A minibinder for the bacterial regulator YhcF

The target was YhcF, a bacterial DNA-binding transcriptional regulator of the GntR family, possibly represented here by one domain: MNFDSNKPIYLQIADVICEKILSGEYLPDSRIPSVREYGADIGVNPNTVMRTYEKLTTDGVIYNKRGIGYFISPEAKKLVLENERKEFLENEWPAIARRIALLDIDKSMLKI

The starting binder was a helical design of 65 residues: SREDRIKALIEEMSDEELLESIEYSAQQIIYLQENGEGEEAEEEIEFNRLILRLAIFEFIFGDDQ

Folding the sequences together gives this model.
Amino acid sequence: MNFDSNKPIYLQIADVICEKILSGEYLPDSRIPSVREYGADIGVNPNTVMRTYEKLTTDGVIYNKRGIGYFISPEAKKLVLENERKEFLENEWPAIARRIALLDIDKSMLKI
Amino acid sequence: SREDRIKALIEEMSDEELLESIEYSAQQIIYLQENGEGEEAEEEIEFNRLILRLAIFEFIFGDDQ
């Protein structure tokens, strides 16, 4: 797995997990890989995966069953979708819209 | 709690994994103290200190607790 140098690795791992939740690859109450398994699969130190899982647990996106593992919260998709929409509309889209205006990009040039 | 969840993960680690975790956490603390600024860096330092403390304890005293 390749990581962007502009963002902490543990947050990039969180983004990937959230994308899997949104796409339906990770379903409510399904088990996700252990910290050890995930670190081995993507070539990342387990401490970094622990940081990711602690963030996602704090955010309510995943939950832990002691001695069993980590699982997707029933509310995860809703929480992730709400947060991702907010981040996009508040931070990403205004920057894109400013560039569209500066570059004189016509709506017909956008392939949506 | 956060500490309890991290402790549970560390208790499952082998001695080799504990030593790697100790080394990594110590390196991160040093890096952040030298290069980090603000509240975000301090939070990362505290996270790594928690791992370091729990991993050292488990490595020294963890014989099937």
């Amino acid at each position: 797995m390749n990581f962007d140098s502009n963002k902490p690795i543990y947050l990039q791992i969180a983004d990937v997990i959230c994308e899997k939740i949104l796409s339906g690859e990770y379903l409510p109450d399904s088990r996700i890989p252990s910290v050890r398994e995930y670190g081995a699969d993507i070539g990342v130190n387990p401490n970094t995966v622990m940081r990711t899982y602690e963030k996602l647990t704090t955010d309510g996106v995943i939950y832990n069953k002691r001695g069993i593992g980590y699982f997707i919260s029933p509310e995860a998709k809703k929480l992730v979708l709400e947060n991702e929409r907010k981040e996009f509309l508040e931070n990403e889209w205004p920057a894109i819209a400013r560039r569209i205006a500066l570059l004189d990009i016509d709506k017909s040039m956008l392939k949506i | 709690s956060r500490e309890d969840r991290i402790k549970a993960l560390i208790e499952e680690m082998s001695d080799e994994e504990l030593l790697e975790s100790i080394e990594y956490s110590a390196q991160q603390i040093i890096y952040l103290q030298e290069n980090g600024e603000g509240e975000e860096a301090e939070e990362e330092i505290e996270f790594n200190r928690l791992i370091l403390r729990l991993a050292i304890f488990e490595f020294i005293f963890g014989d099937d607790q």

The site on the target comprised Tyr10, Val35, Arg36, Asn47, Thr48, Met50, Arg51, Glu54 and Thr57 in helices, Asn64 and Tyr70 in strands, and Pro8, Asn45 and Arg66 in loops. All structures and outcomes described here were computed, and none was measured. The starting design could not be placed reliably on the target, and each variant was made from, and compared with, the best design so far.

1. Ser21→Thr with Phe47→Tyr, in the binder's second and third helices, was predicted to weaken binding. The edits added a branching methyl group and a ring hydroxyl, respectively. Neither design had a dependable position on the target, so contacts could not explain the loss, and both edits were dropped.

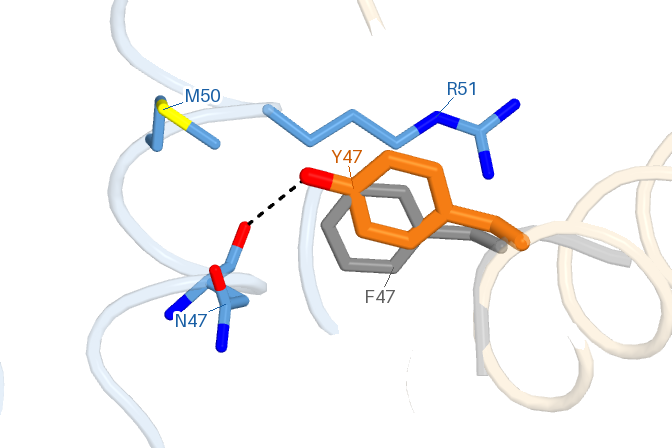
Phe47→Tyr near target Asn47, Met50 and Arg51, with the old binder laid onto the new pose, the old side chain gray, the new one orange and target residues blue. In every panel, a dashed line is a polar contact in that particular model; some don't hold up in repeat predictions, and the text doesn't count them.

2. For Ile51→Gln, in the binder's third helix, the predicted binding outlook was negative. A branched hydrocarbon became a flexible amide, which is costly to bury without hydrogen-bond partners. With placement uncertain before and after, that explanation remained conjecture. Isoleucine stayed.

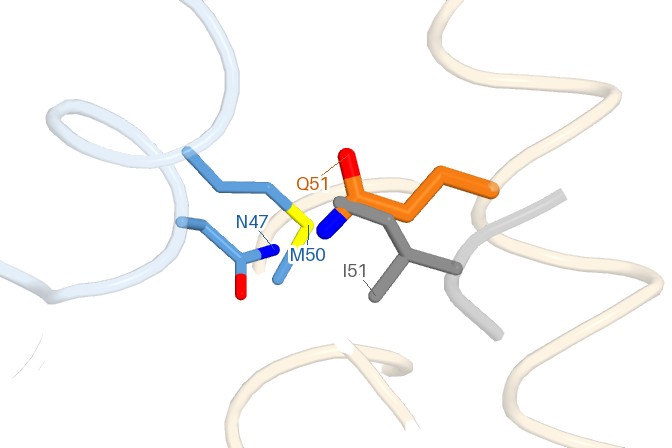
Ile51→Gln near target Asn47 and Met50.

3. On the matter of Phe47→Tyr alone, binding was predicted to suffer. The added hydroxyl was thus unfavorable even without the edit at binder position 21, although no reliable contacts showed why. The starting design remained the best so far.

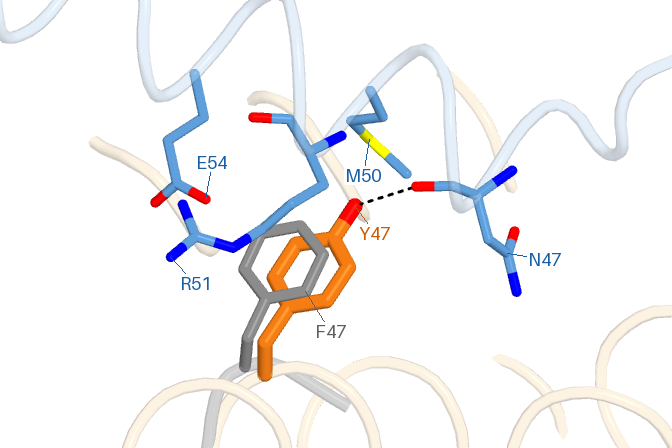
Phe47→Tyr near target Asn47, Met50, Arg51 and Glu54.

4. Glu44→Leu, in the binder's third helix, weakened predicted binding. Replacing a carboxylate with an aliphatic group left the binder's position as unresolved as before. Greater hydrophobicity here was evidently not enough in this design, and the edit was discarded.

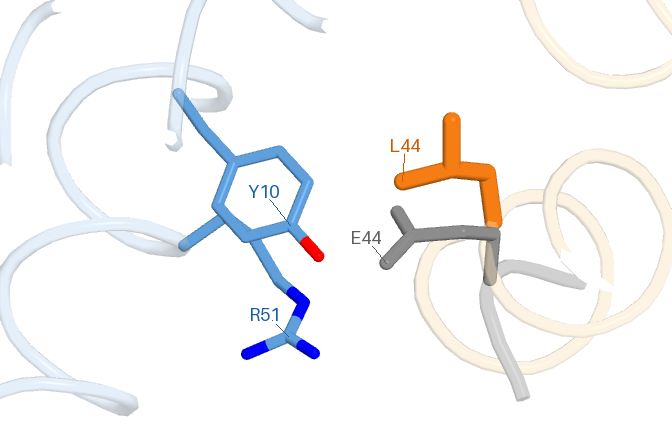
Glu44→Leu near target Tyr10 and Arg51.

5. With Leu9→Ile in the binder's first helix and Glu44→Phe in its third, the outlook for modelled binding was unfavorable. One edit moved a branch closer to the backbone, and the other exchanged a charge for an aromatic ring. No trustworthy arrangement emerged, and the loss could not be assigned to either edit. Neither was kept.

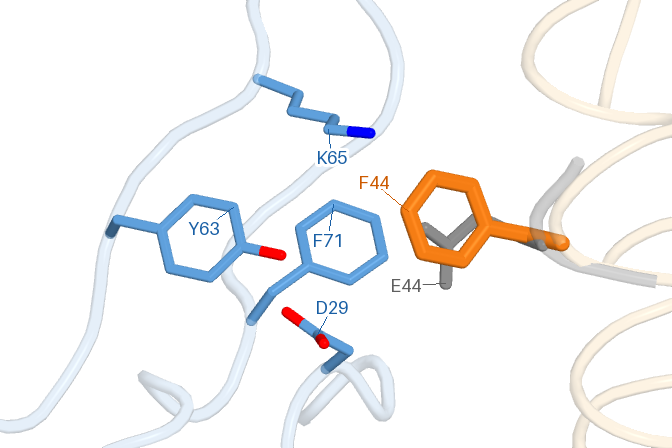
Glu44→Phe near target Asp29, Tyr63, Lys65 and Phe71, with the old binder laid onto the new pose.

6. As for Arg2→Pro, at the start of the binder's first helix, binding was predicted to improve. The complex now took a defined form, in which Pro2 just grazed target Glu54. So light a contact hardly explained the gain. Proline is well tolerated in a helix's first turn and may have steadied it. This variant became the best design so far.

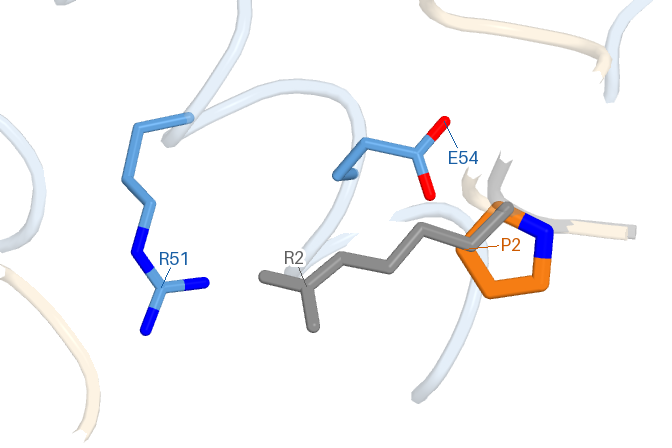
Arg2→Pro near target Arg51 and Glu54.

7. Glu11→Trp, also in the binder's first helix, was expected to weaken binding. Glu11 had formed a salt bridge with Arg66 in a target loop, whereas tryptophan found no lasting partner. The indole ring apparently offered nothing to replace the charge pairing, and glutamate was retained.

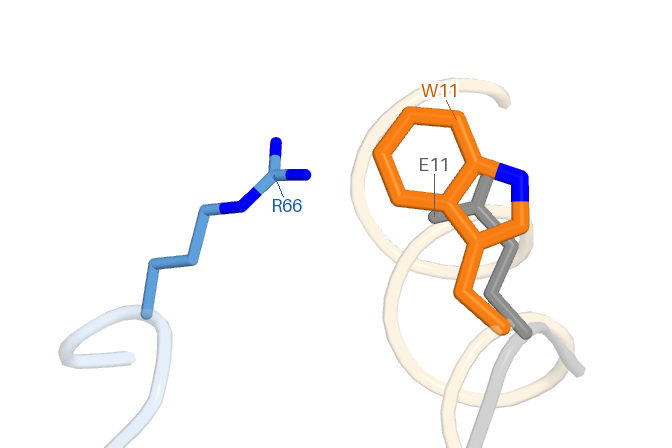
Glu11→Trp near target Arg66.

8. For Glu43→Pro, in the binder's third helix, the computed binding outlook was negative. Glu43 had only brushed target Arg51, yet the variant could no longer be placed with confidence. Proline lacks the amide hydrogen needed within a helix, so distortion of the backbone was a likelier cause than the lost contact. The edit was set aside.

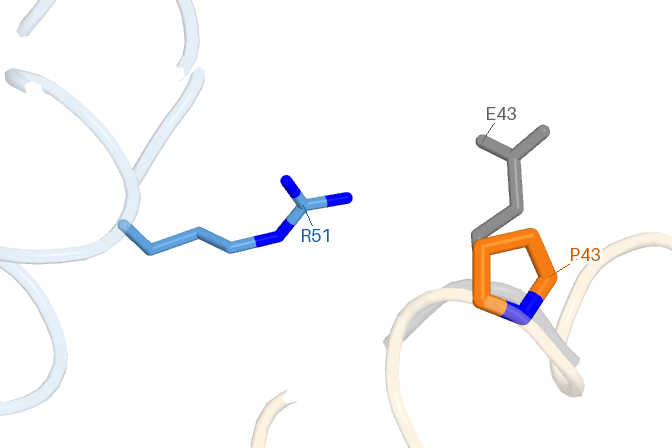
Glu43→Pro near target Arg51.

9. In the case of Tyr24→Gln, in the binder's second helix, predicted binding suffered. Tyr24 had rested against target Asn45 and Asn47 and hydrogen-bonded to Thr48. With glutamine, the docking became uncertain. An amide can form hydrogen bonds, but it presumably could not supply the ring's broad surface and reach as well. Tyrosine stayed.

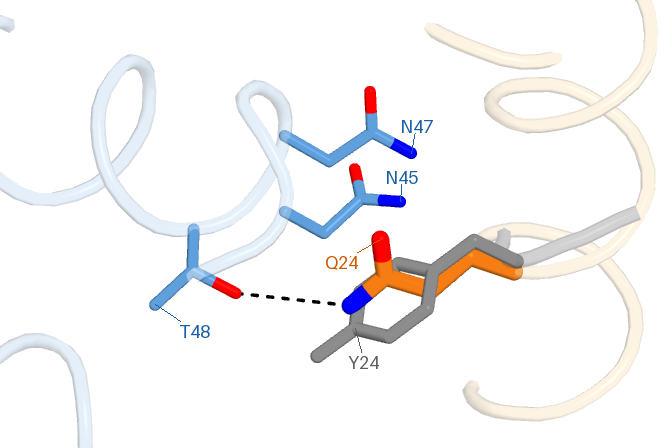
Tyr24→Gln near target Asn45, Asn47 and Thr48.

10. Glu44→Tyr, in the binder's third helix, was predicted to strengthen binding greatly. Glutamate had lain against target Tyr10. Tyrosine preserved that contact and extended it to target Arg51, while binder Glu40 also came to rest on Tyr10. An aromatic ring suits both a neighboring ring and an arginine's flat, charged end, which may account for the gain. Leucine and phenylalanine had been tried before Pro2 was present, the latter with a second edit, so their losses did not establish a need for tyrosine's hydroxyl. The variant became the best design so far.

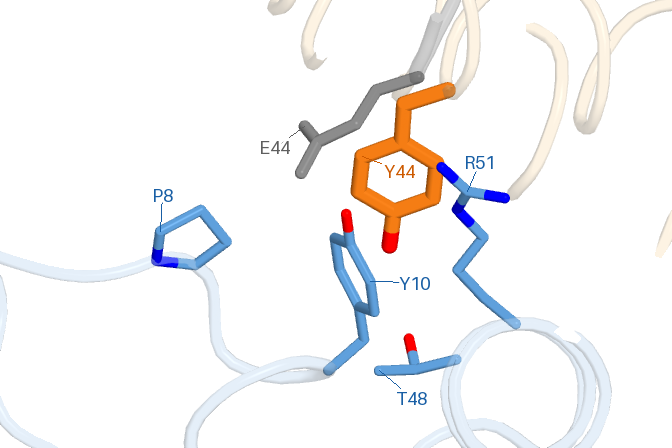
Glu44→Tyr near target Pro8, Tyr10, Thr48 and Arg51.

11. For Ser25→Ala in the binder's second helix, together with Leu50→Met in its third, the predicted binding outlook was positive. Ser25 had hydrogen-bonded to target Asn47, which alanine only skimmed. Binder residue 50 made no persistent target contact in either form. The contacts therefore did not explain the gain. Alanine's preference for helices or better packing within the binder might have contributed, but neither edit was tested alone. Both were carried forward.

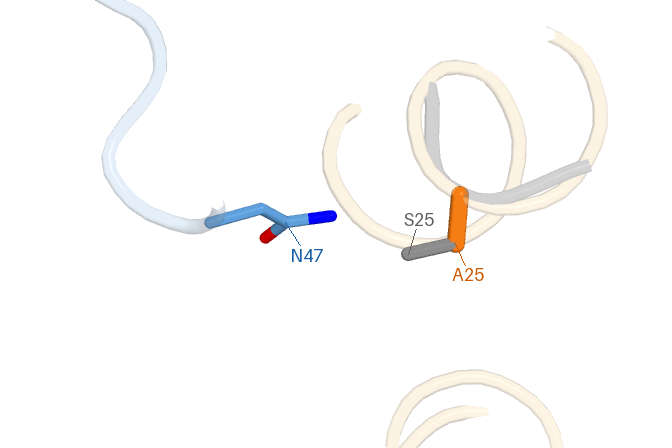
Ser25→Ala near target Asn47.

12. On the matter of Asp4→Arg with Phe47→Val, in the binder's first and third helices, binding was predicted to suffer severely. Asp4 had been in marginal contact with target Arg66, while Phe47 had lain across target Met50, Arg51 and Glu54. The variant had no reliable placement. Valine's smaller surface was a plausible cause, but the new positive charge near Arg66 could also have mattered. Both edits were dropped.

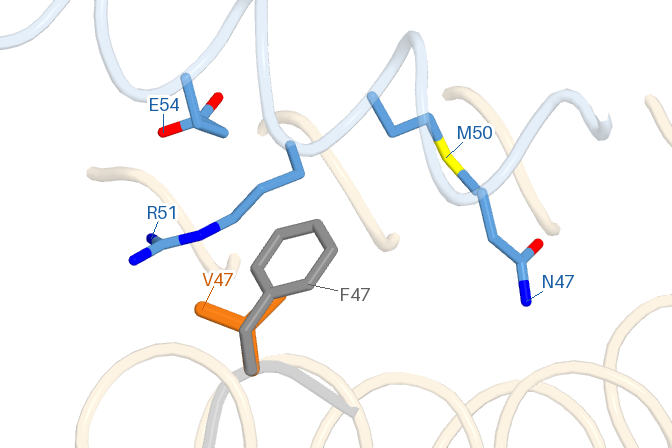
Phe47→Val near target Asn47, Met50, Arg51 and Glu54, with the variant laid onto the earlier design's pose.

13. Arg53→Lys, in the binder's third helix, left predicted binding about as it was. Neither side chain engaged the target consistently, and the exchange preserved the positive charge, so there was probably little for the interface to register. Arginine was retained.

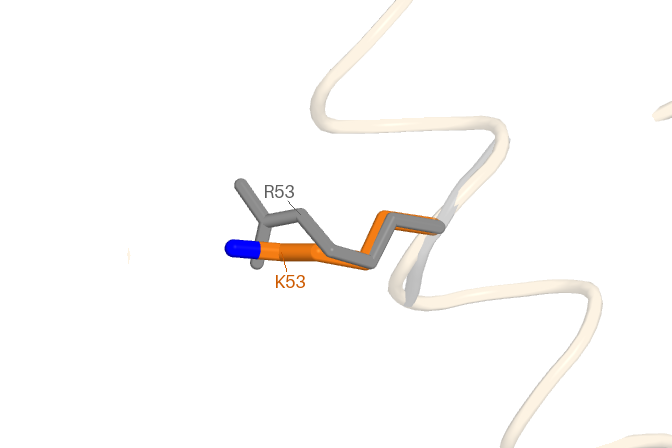
Arg53→Lys, with no target residue close enough to be drawn.

14. For Glu12→Ala, in the binder's first helix, the modelled binding outlook was neutral. Glu12 had made only fleeting contact with target Arg36, and the alanine variant showed a backbone hydrogen bond to that residue. The carboxylate seemed dispensable, but the new bond brought no clear benefit, and the edit was not adopted.

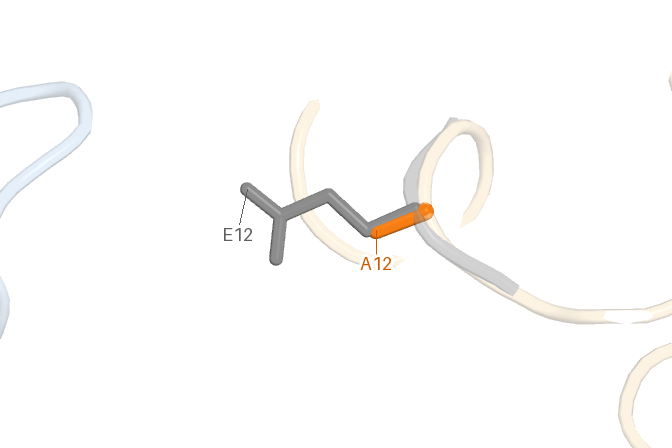
Glu12→Ala, with no target residue close enough to be drawn.

15. As for Ile51→Tyr, in the binder's third helix, predicted binding suffered heavily. Isoleucine had fitted against target Asn47, and with tyrosine the complex lost its defined arrangement. Taken with the earlier glutamine variant, this suggested a place for a compact nonpolar group, poorly suited to longer side chains with polar ends. Isoleucine stayed.

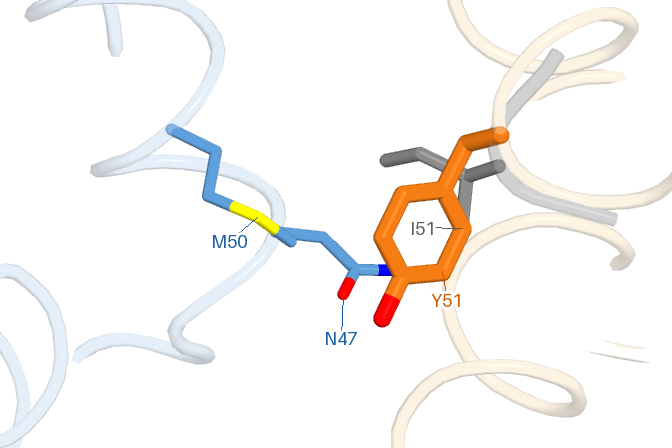
Ile51→Tyr near target Asn47 and Met50, with the variant laid onto the earlier design's pose.

16. Phe47→Ser, in the binder's third helix, was predicted to weaken binding greatly. The ring that had covered target Met50, Arg51 and Glu54 gave way to a small polar group, and the binder's position became doubtful. This time the loss belonged to position 47 alone. Since tyrosine had also fared worse, the patch appeared to favor a large side chain that was entirely nonpolar. Phenylalanine was kept.

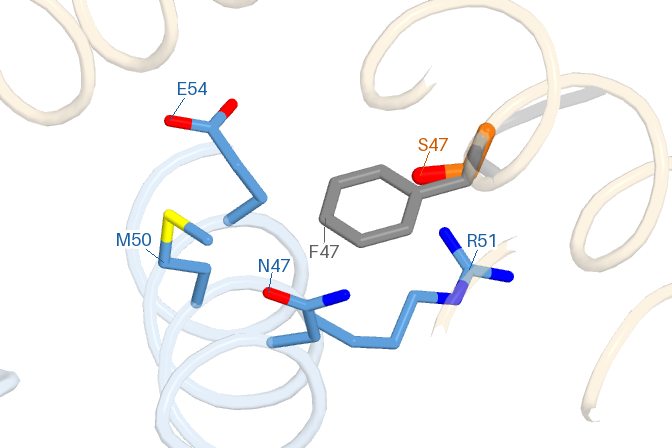
Phe47→Ser near target Asn47, Met50, Arg51 and Glu54, with the variant laid onto the earlier design's pose.

17. With Glu40→Gln and Tyr44→Phe, both in the binder's third helix, the predicted binding outlook was strongly negative. Glu40 had pressed against target Tyr10 and hydrogen-bonded to it, while Tyr44 had met target Tyr10 and Arg51. The variant could not be positioned reliably. Both edits preserved most of the shape, which suggested that the carboxylate, the hydroxyl or both mattered, though their effects could not be separated. Neither edit was kept.

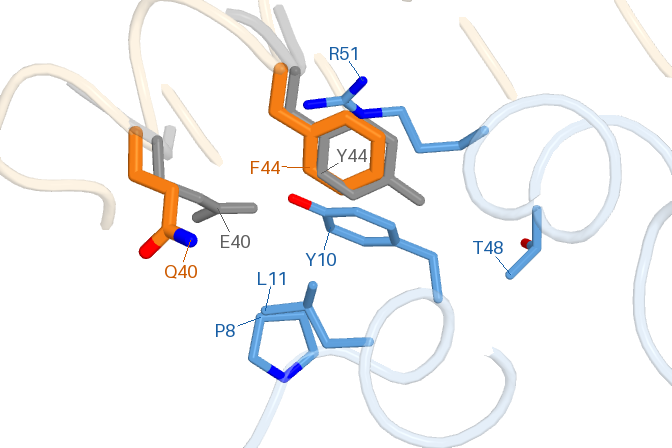
Tyr44→Phe and Glu40→Gln near target Pro8, Tyr10, Leu11, Thr48 and Arg51.

The best design overall was variant 11, which carried Arg2→Pro, Ser25→Ala, Glu44→Tyr and Leu50→Met: SPEDRIKALIEEMSDEELLESIEYAAQQIIYLQENGEGEEAEEYIEFNRMILRLAIFEFIFGDDQ

Its predicted binding was far better than that of the starting design, and its interface was modelled with confidence.

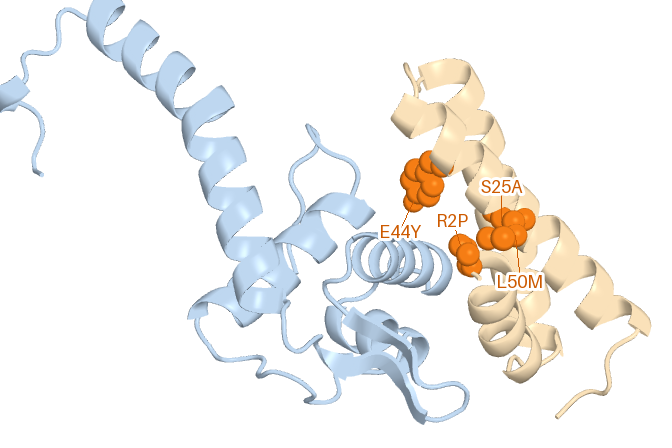
The whole final complex, with the target pale blue, the binder pale orange and side chains that differ from the start shown as orange spheres.

The predictions favored a binder that presented aromatic rings to the target's helices. Binder Phe47 supplied a nonpolar face for target Met50, Arg51 and Glu54. Binder Tyr44 lay against target Tyr10 and Arg51, with the binder's acidic Glu40 hydrogen-bonding to Tyr10. Binder Tyr24 combined packing on target Asn45 and Asn47 with a hydrogen bond to Thr48. Target Asn47 also received the binder's compact Ile51 and hydrogen bonds from its Ser21.

The modelled interface drew further on aliphatic and charged groups, mostly untested by individual edits. Binder Ile6 met target Met50 and Glu54, and binder Leu9 met target Val35 and Met50. Binder Arg5 formed a salt bridge with target Glu54 and rested on Asn64, while binder Glu17 paired with target Arg36. Within the binder, the predictions favored proline at position 2, glutamate over tryptophan at 11, and Ala25 with Met50 as a pair, and were indifferent to the edits tried at 12 and 53. They argued against shrinking or adding polarity to the binder's Phe47, lengthening its Ile51 with a polar group, removing the ring at 24, placing proline within the third helix, or giving up the carboxylate at 40 and the hydroxyl at 44 together.